User: A binder for this PqqD family protein from an unclassified Sphingomonas has to cover greasy methionine, valine and aromatic side chains on the target's strands without leaving nearby polar groups short of hydrogen bonds. What chemistry does that best?

The target is: MSDATNPIYRRRPNVMSAVVNAELVMMSVETGQYFNLNPVGAHIWRLLESAQSLDAIVAALIDSYDAPETVIRQEALAFLARLEAQDMVTSGVEAAA

The starting design, an 85-residue minibinder, is: SNMMEPNTAPADTYEERFYNFALAIYPLIVRLVKEKIYKERGGENPEEVPKVELTEENERDIKDRSMRIIAEAKEEFLKIVARLQ

Model: Every structure and every verdict on binding here comes from prediction, with nothing measured. At the start, the binder's first and third helices lie across target residues including M16, M27, V29 and Y34. Each trial alters the working design, meaning the best so far, and is compared with it.

User: Binder E76, in the third helix, rests on target M16 and hydrogen-bonds to the backbone of S17. Would the E76F variant be a stronger or a weaker candidate?

Model: Far weaker, by prediction, so E76 stays. The variant has no reliable pose from which to read new contacts. A bulky ring may simply not fit here.

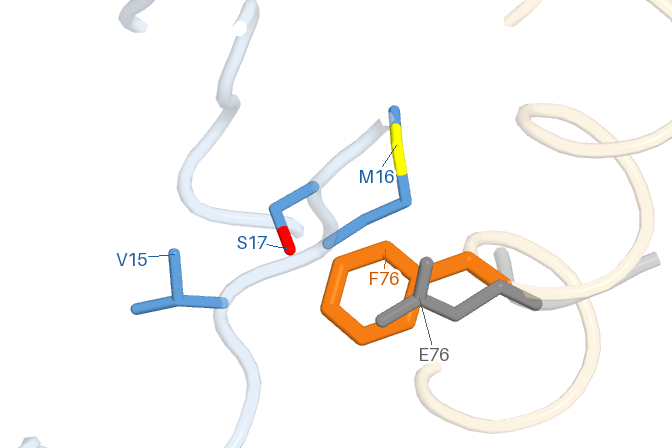
E76F laid onto the earlier pose near target V15, M16 and S17, with the old side chain gray, the new one orange and target residues blue. Throughout, dashed lines are the polar contacts of just the one model drawn; the discussion ignores those that don't recur across predictions.

User: In the first helix, binder R17 hydrogen-bonds to the target backbone at V29 and E30 and touches G32. Would R17K help or hurt?

Model: Neither, really, in the model, and arginine remains. Lysine lies against target T31 and G32 without those hydrogen bonds, which this design seems able to spare.

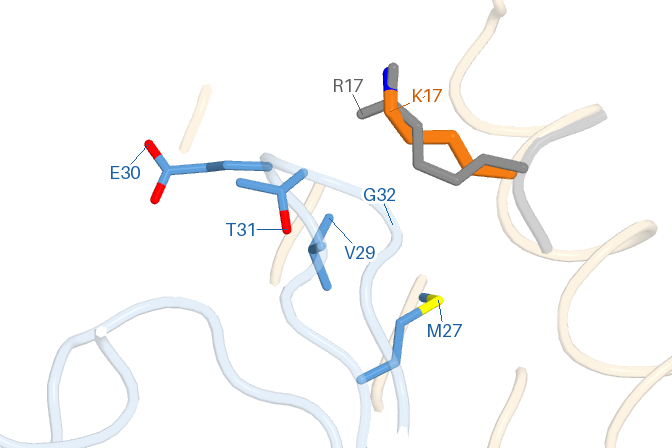
R17K beside target M27 and V29 through G32.

User: Binder N7 sits in a loop with no lasting target contact. Would swapping the working design for the N7L variant improve it?

Model: Yes, a predicted improvement, and N7L is carried forward. L7 nestles against target Y34 and F35 and forms a backbone-to-backbone hydrogen bond with Y34. Binder M4 also gains target F35 and R82, while binder F21 and I25 leave Y34. A nonpolar residue here probably helps the binder's N-terminal stretch settle along the target's aromatic strand.

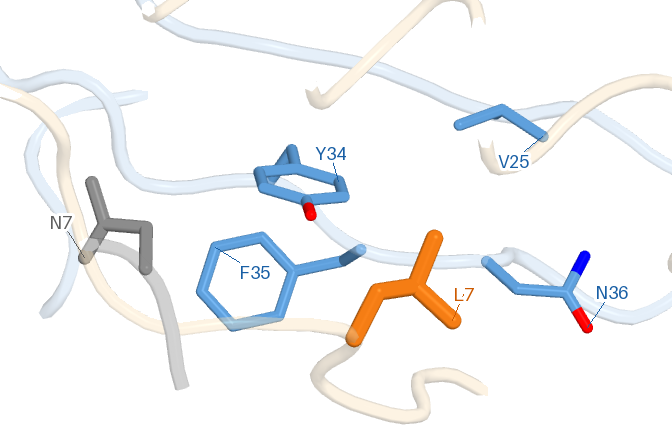
N7L near target Y34, F35 and N36, with the old binder laid onto the new pose.

User: Binder R17 now touches target M27, T31 and G32 and still bonds to the V29 and E30 backbone. Does R17K push affinity up or down in this setting?

Model: Down, the prediction says, so R17 is kept. Lysine retains T31 and G32 but loses M27 and the hydrogen bonds. Arginine's broad, forked tip probably suits this target loop better, though its value appears to depend on the rest of the interface.

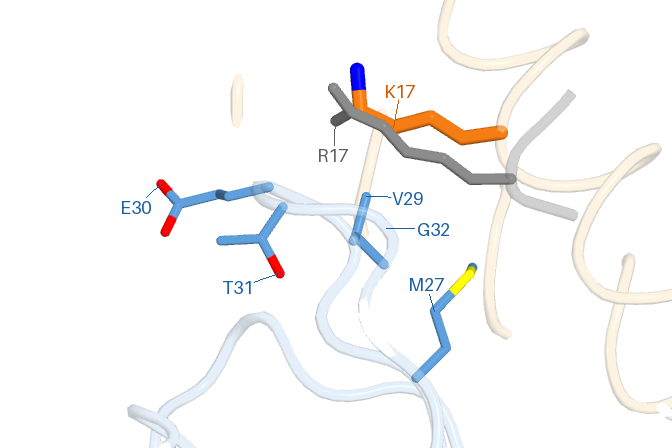
R17K in the L7 design, with target M27 and V29 through G32.

User: On the binder's short strand, E5 pairs its backbone with target N36, and P6 leans on F35. In the third helix, R83 hydrogen-bonds to target N14. Rate E5Q, P6V and R83A together.

Model: Most likely neutral for predicted binding, and they are not adopted. Q5 keeps the pairing and V6 still meets F35. A83 lets go of N14, at no evident cost in this combination.

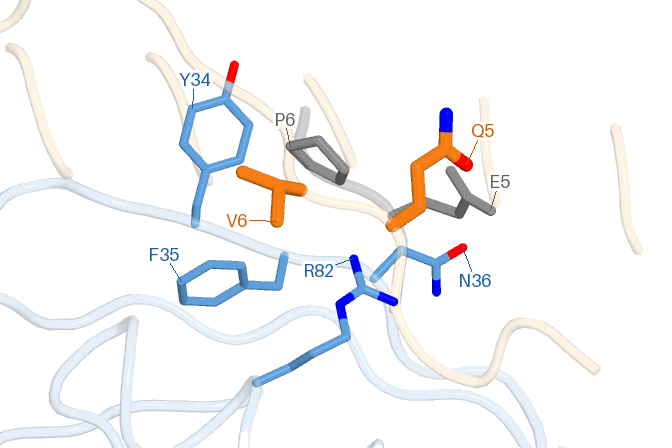
P6V and E5Q alongside target Y34, F35, N36 and R82.

User: Binder K51, in the second helix, has no regular contact with the target. Is K51L a stronger or a weaker candidate?

Model: Neither; it is predicted to be equivalent, so K51 stays. Leucine makes no contact either, which presumably explains the tie.

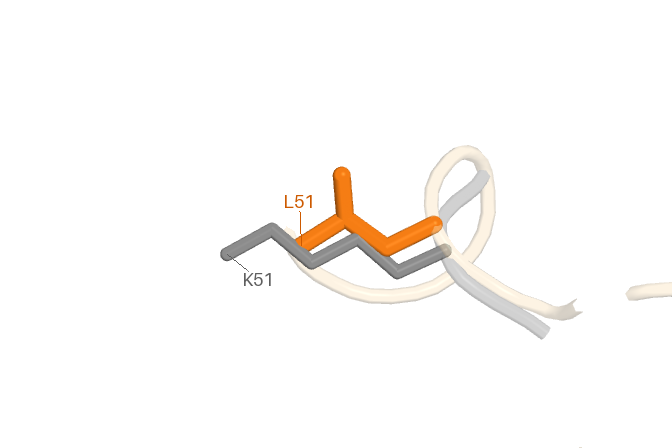
K51L, with no target residue near enough to draw.

User: Binder loop residue T8 only grazes target Y34. Would T8S help or hurt?

Model: Neither, as modelled, and T8 remains. Serine brushes Y34 just as lightly, suggesting that threonine's methyl group adds little.

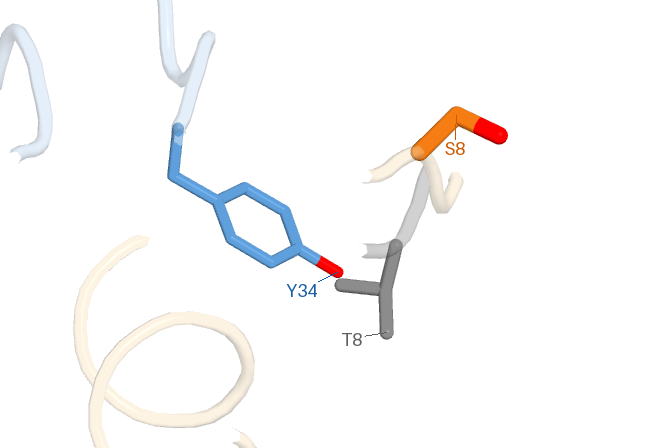
T8S next to target Y34.

User: Near the binder's N-terminus, N2 hydrogen-bonds to target N38 and R82. Binder L7 covers Y34 and F35, and R17 holds the target's V29 loop. Would a variant with N2D, L7A and R17Q improve on the working design?

Model: No, it is computed to be a lateral change and is set aside. D2 bonds to target N38 and touches F79, A7 keeps the Y34 backbone pairing but loses F35, and Q17 bonds to V29 but not E30. Binder A9 gains a backbone bond with target G32. Gains may offset losses, but the individual effects cannot be separated.

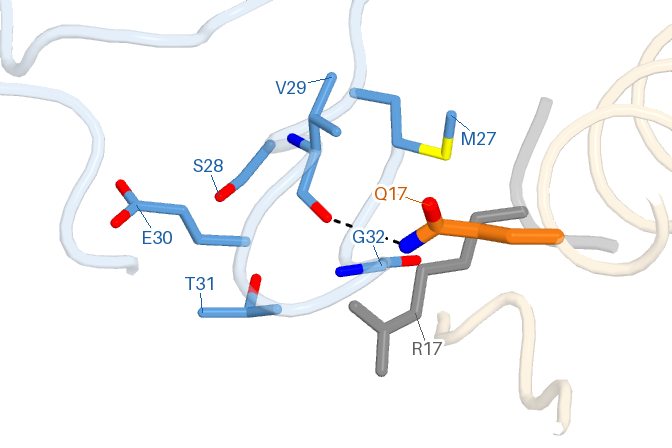
R17Q beside target M27 through G32.

User: Binder F21, in the first helix, is surrounded by target M16, S17, A18, V25, M26 and M27. Does F21Y move affinity up or down?

Model: Down, and far down in the prediction, so F21 stays. Tyrosine hydrogen-bonds to the A18 backbone, but its packing shrinks to M16, V25 and M27, and binder R31 loses its salt bridge with target E23. Making room for a hydroxyl in this snug, largely nonpolar spot probably disturbs how the helix sits.

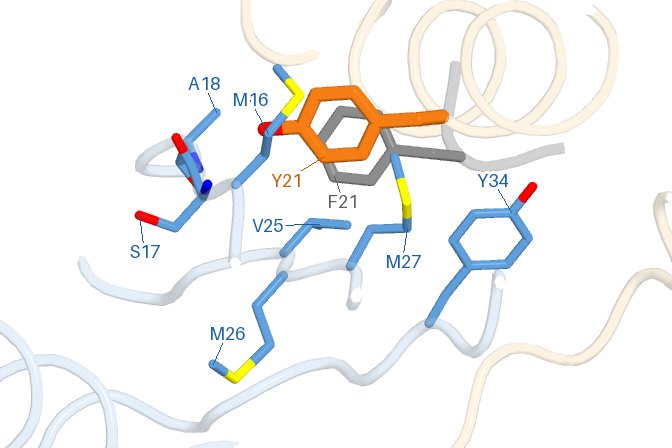
F21Y among target M16, S17, A18, V25, M26, M27 and Y34.

User: Binder E76 now only rests against target M16. How does E76G rate?

Model: Neutral, most likely, by prediction, and it is not kept. Glycine gives up the contact, so the earlier trouble with phenylalanine may reflect added bulk more than a need for glutamate, although that trial used a different working design.

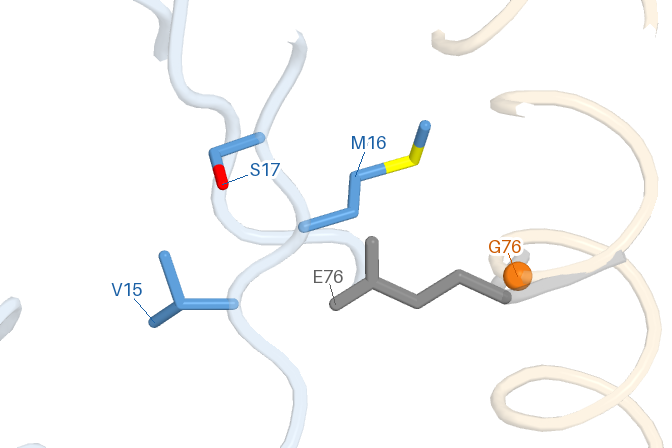
E76G near target V15, M16 and S17.

User: Binder P6 touches target F35, I29 in the first helix touches target V20, and D61 in the third has no stable contact. Would P6E, I29T and D61N make a stronger or a weaker candidate?

Model: Stronger, it seems from the model, and all three enter the working design. E6 still meets F35, T29 still meets V20, and N61 stays off the target. These contacts do not explain the gain, and no single substitution can take the credit.

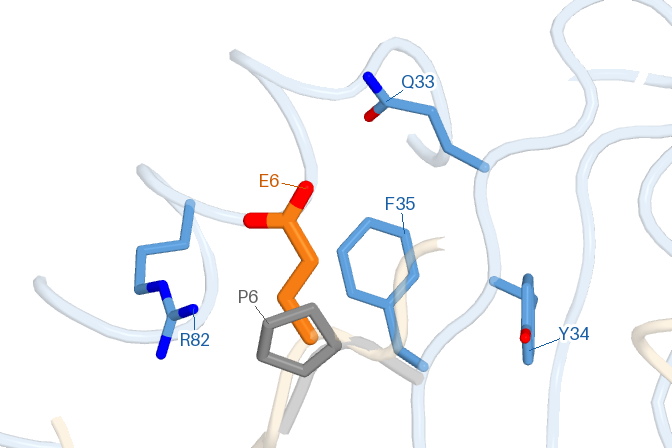
P6E with target Q33, Y34, F35 and R82.

User: Binder loop residue M3 pairs its backbone with target N38 and tucks against the target's helices at V40, G41, I44, E75 and F79. Would M3L help or hurt?

Model: Neither, really, in the prediction, so M3 remains. Leucine keeps the pairing along with V40, G41 and F79, but misses I44 and E75. A shorter hydrophobic side chain appears to be enough.

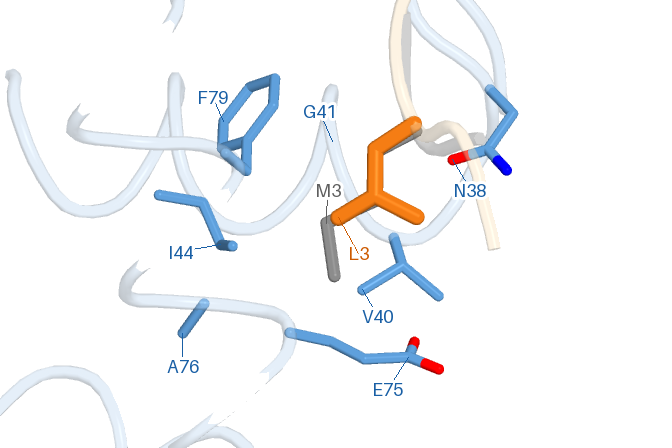
M3L against target N38, V40, G41, I44, E75 and F79.

User: Binder M3 occupies that patch, while in the third helix R65 hydrogen-bonds to target N21 and A73 skims M16. Would switching to M3R, R65L and A73V be an improvement?

Model: No, a predicted setback, and the set is dropped. R3 leaves the patch and only brushes target N36, L65 loses N21, and V73 presses on M16. Binder N2 and M4 also lose contacts. A charge at the hydrophobic patch plausibly dislodges the N-terminus, though this trial does not isolate M3R.

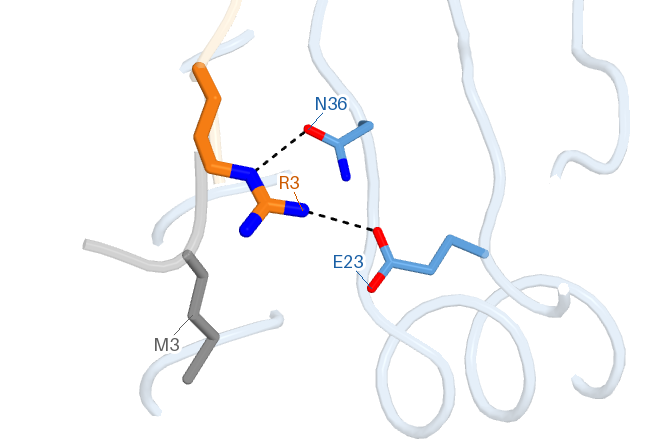
M3R with target E23 and N36, the old binder laid onto the new pose.

User: Binder P27 lies within the first helix and has no consistent target contact. Does P27D send affinity up or down?

Model: Up, as computed, and P27D joins the working design. D27 does not engage the target either, but its neighbours shift. Binder A24 gains target V25 and Y34, and I25 gains A18, while binder R17, F18 and L28 lose M27, M16 and N36, respectively. Proline disrupts helical hydrogen bonding, so replacing it may let the helix seat better.

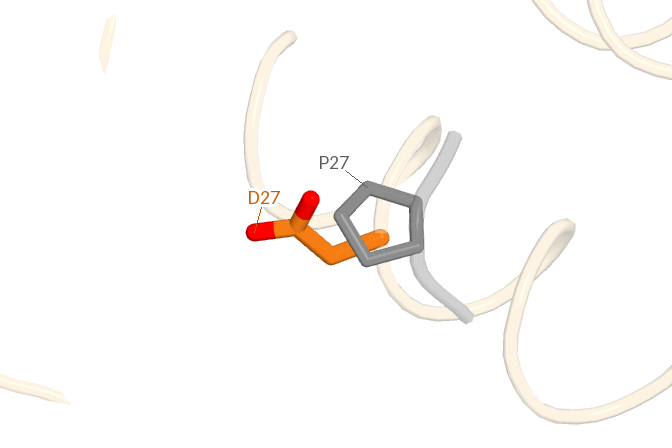
P27D, with no target residue within drawing distance.

User: Binder I25, on that helix, now sits on target A18 and V25. Rate I25M.

Model: Most likely harmful to predicted binding, so I25 stays. Methionine contacts target V20 instead of A18 and V25. Compact, branched isoleucine probably fills that space better than a long, flexible chain.

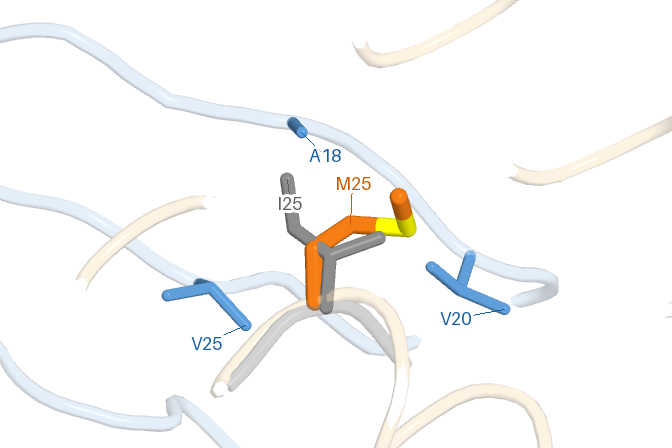
I25M near target A18, V20 and V25.

User: Binder F18, also in the first helix, makes only glancing contact with target M16 and M27. Is F18Q stronger or weaker?

Model: Neither; the model finds it equivalent, and F18 is retained. Glutamine has no lasting contact, while binder R17 and F77 pick up M27. The ring seems dispensable.

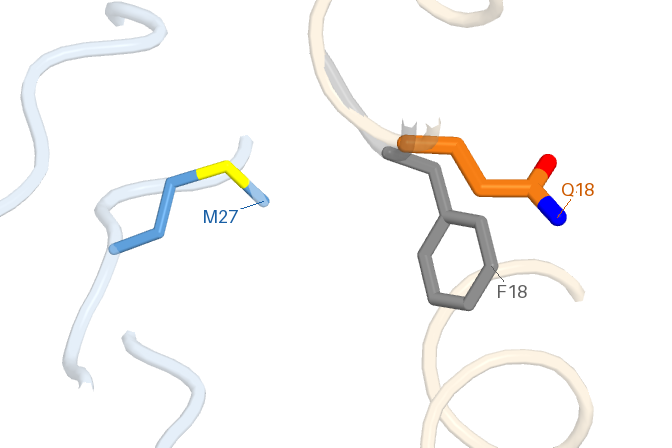
F18Q beside target M27.

User: Binder E5 pairs its backbone with target N36. Would E5Q alone help or hurt?

Model: Neither is expected, and E5 stays. Glutamine makes the same pairing, as befits a contact that runs through the main chain.

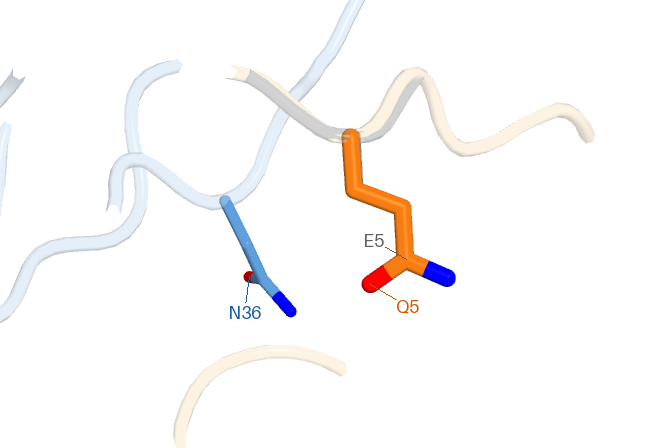
E5Q opposite target N36.

User: Binder R65 hydrogen-bonds to target N21. Would R65M improve the working design?

Model: No, it is a sideways move in the prediction and is not taken up. Methionine just grazes target V20 and N21, so the hydrogen bond seems to be worth little.

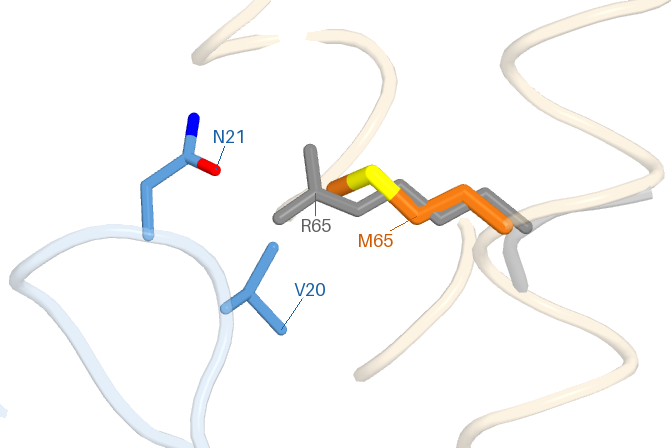
R65M near target V20 and N21.

User: Does R65E, reversing the charge of that same partner of target N21, push affinity up or down?

Model: Neither direction, it seems from the model, so R65 remains. Glutamate makes no stable target contact, again suggesting a peripheral position.

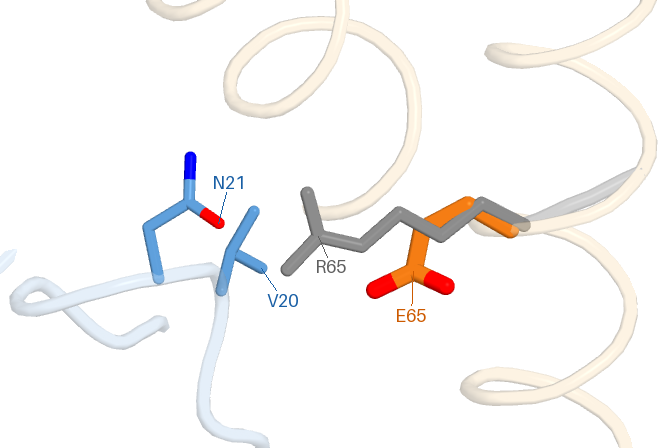
R65E near target V20 and N21.

User: Which design comes out best, and what does this target want from a binder?

Model: The best carries P6E, N7L, P27D, I29T and D61N. It is predicted to bind far better than the start, with a confidently modelled interface.

Its sequence is: SNMMEELTAPADTYEERFYNFALAIYDLTVRLVKEKIYKERGGENPEEVPKVELTEENERNIKDRSMRIIAEAKEEFLKIVARLQ

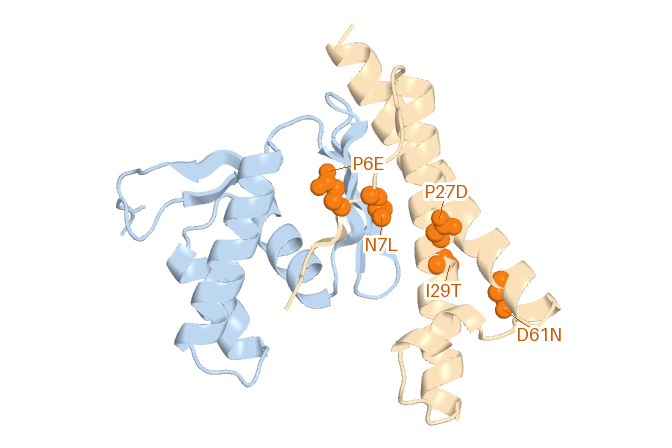
The whole final complex, with the target pale blue, the binder pale orange and side chains that differ from the start as orange spheres.

The predictions favor a binder whose N-terminal stretch pairs its backbone, at positions 3, 5 and 7, with target N38, N36 and Y34. Nonpolar side chains accompany that pairing: methionine or leucine at 3 against target V40 and F79, methionine at 4 against F35 and L37, and leucine at 7 over Y34 and F35. Alanine at 7 is tolerated alongside other substitutions.

On the binder's first helix, they favor phenylalanine at 21 and isoleucine at 25 for the target's hydrophobic strands, arginine at 17 for the backbone of target V29 and E30, and aspartate over proline at 27. Binder L28, L32, F77 and I80 extend the nonpolar cover and R31 pairs with target E23, though no trial varies them. Binder positions 5, 8, 18, 51 and 65 accept the single substitutions tried.

The predictions argue against tyrosine at binder position 21, methionine at 25, a bulky ring at 76, lysine at 17 once L7 is present, and probably arginine at 3. Above all, they favor preserving close nonpolar packing, even over a new hydrogen bond.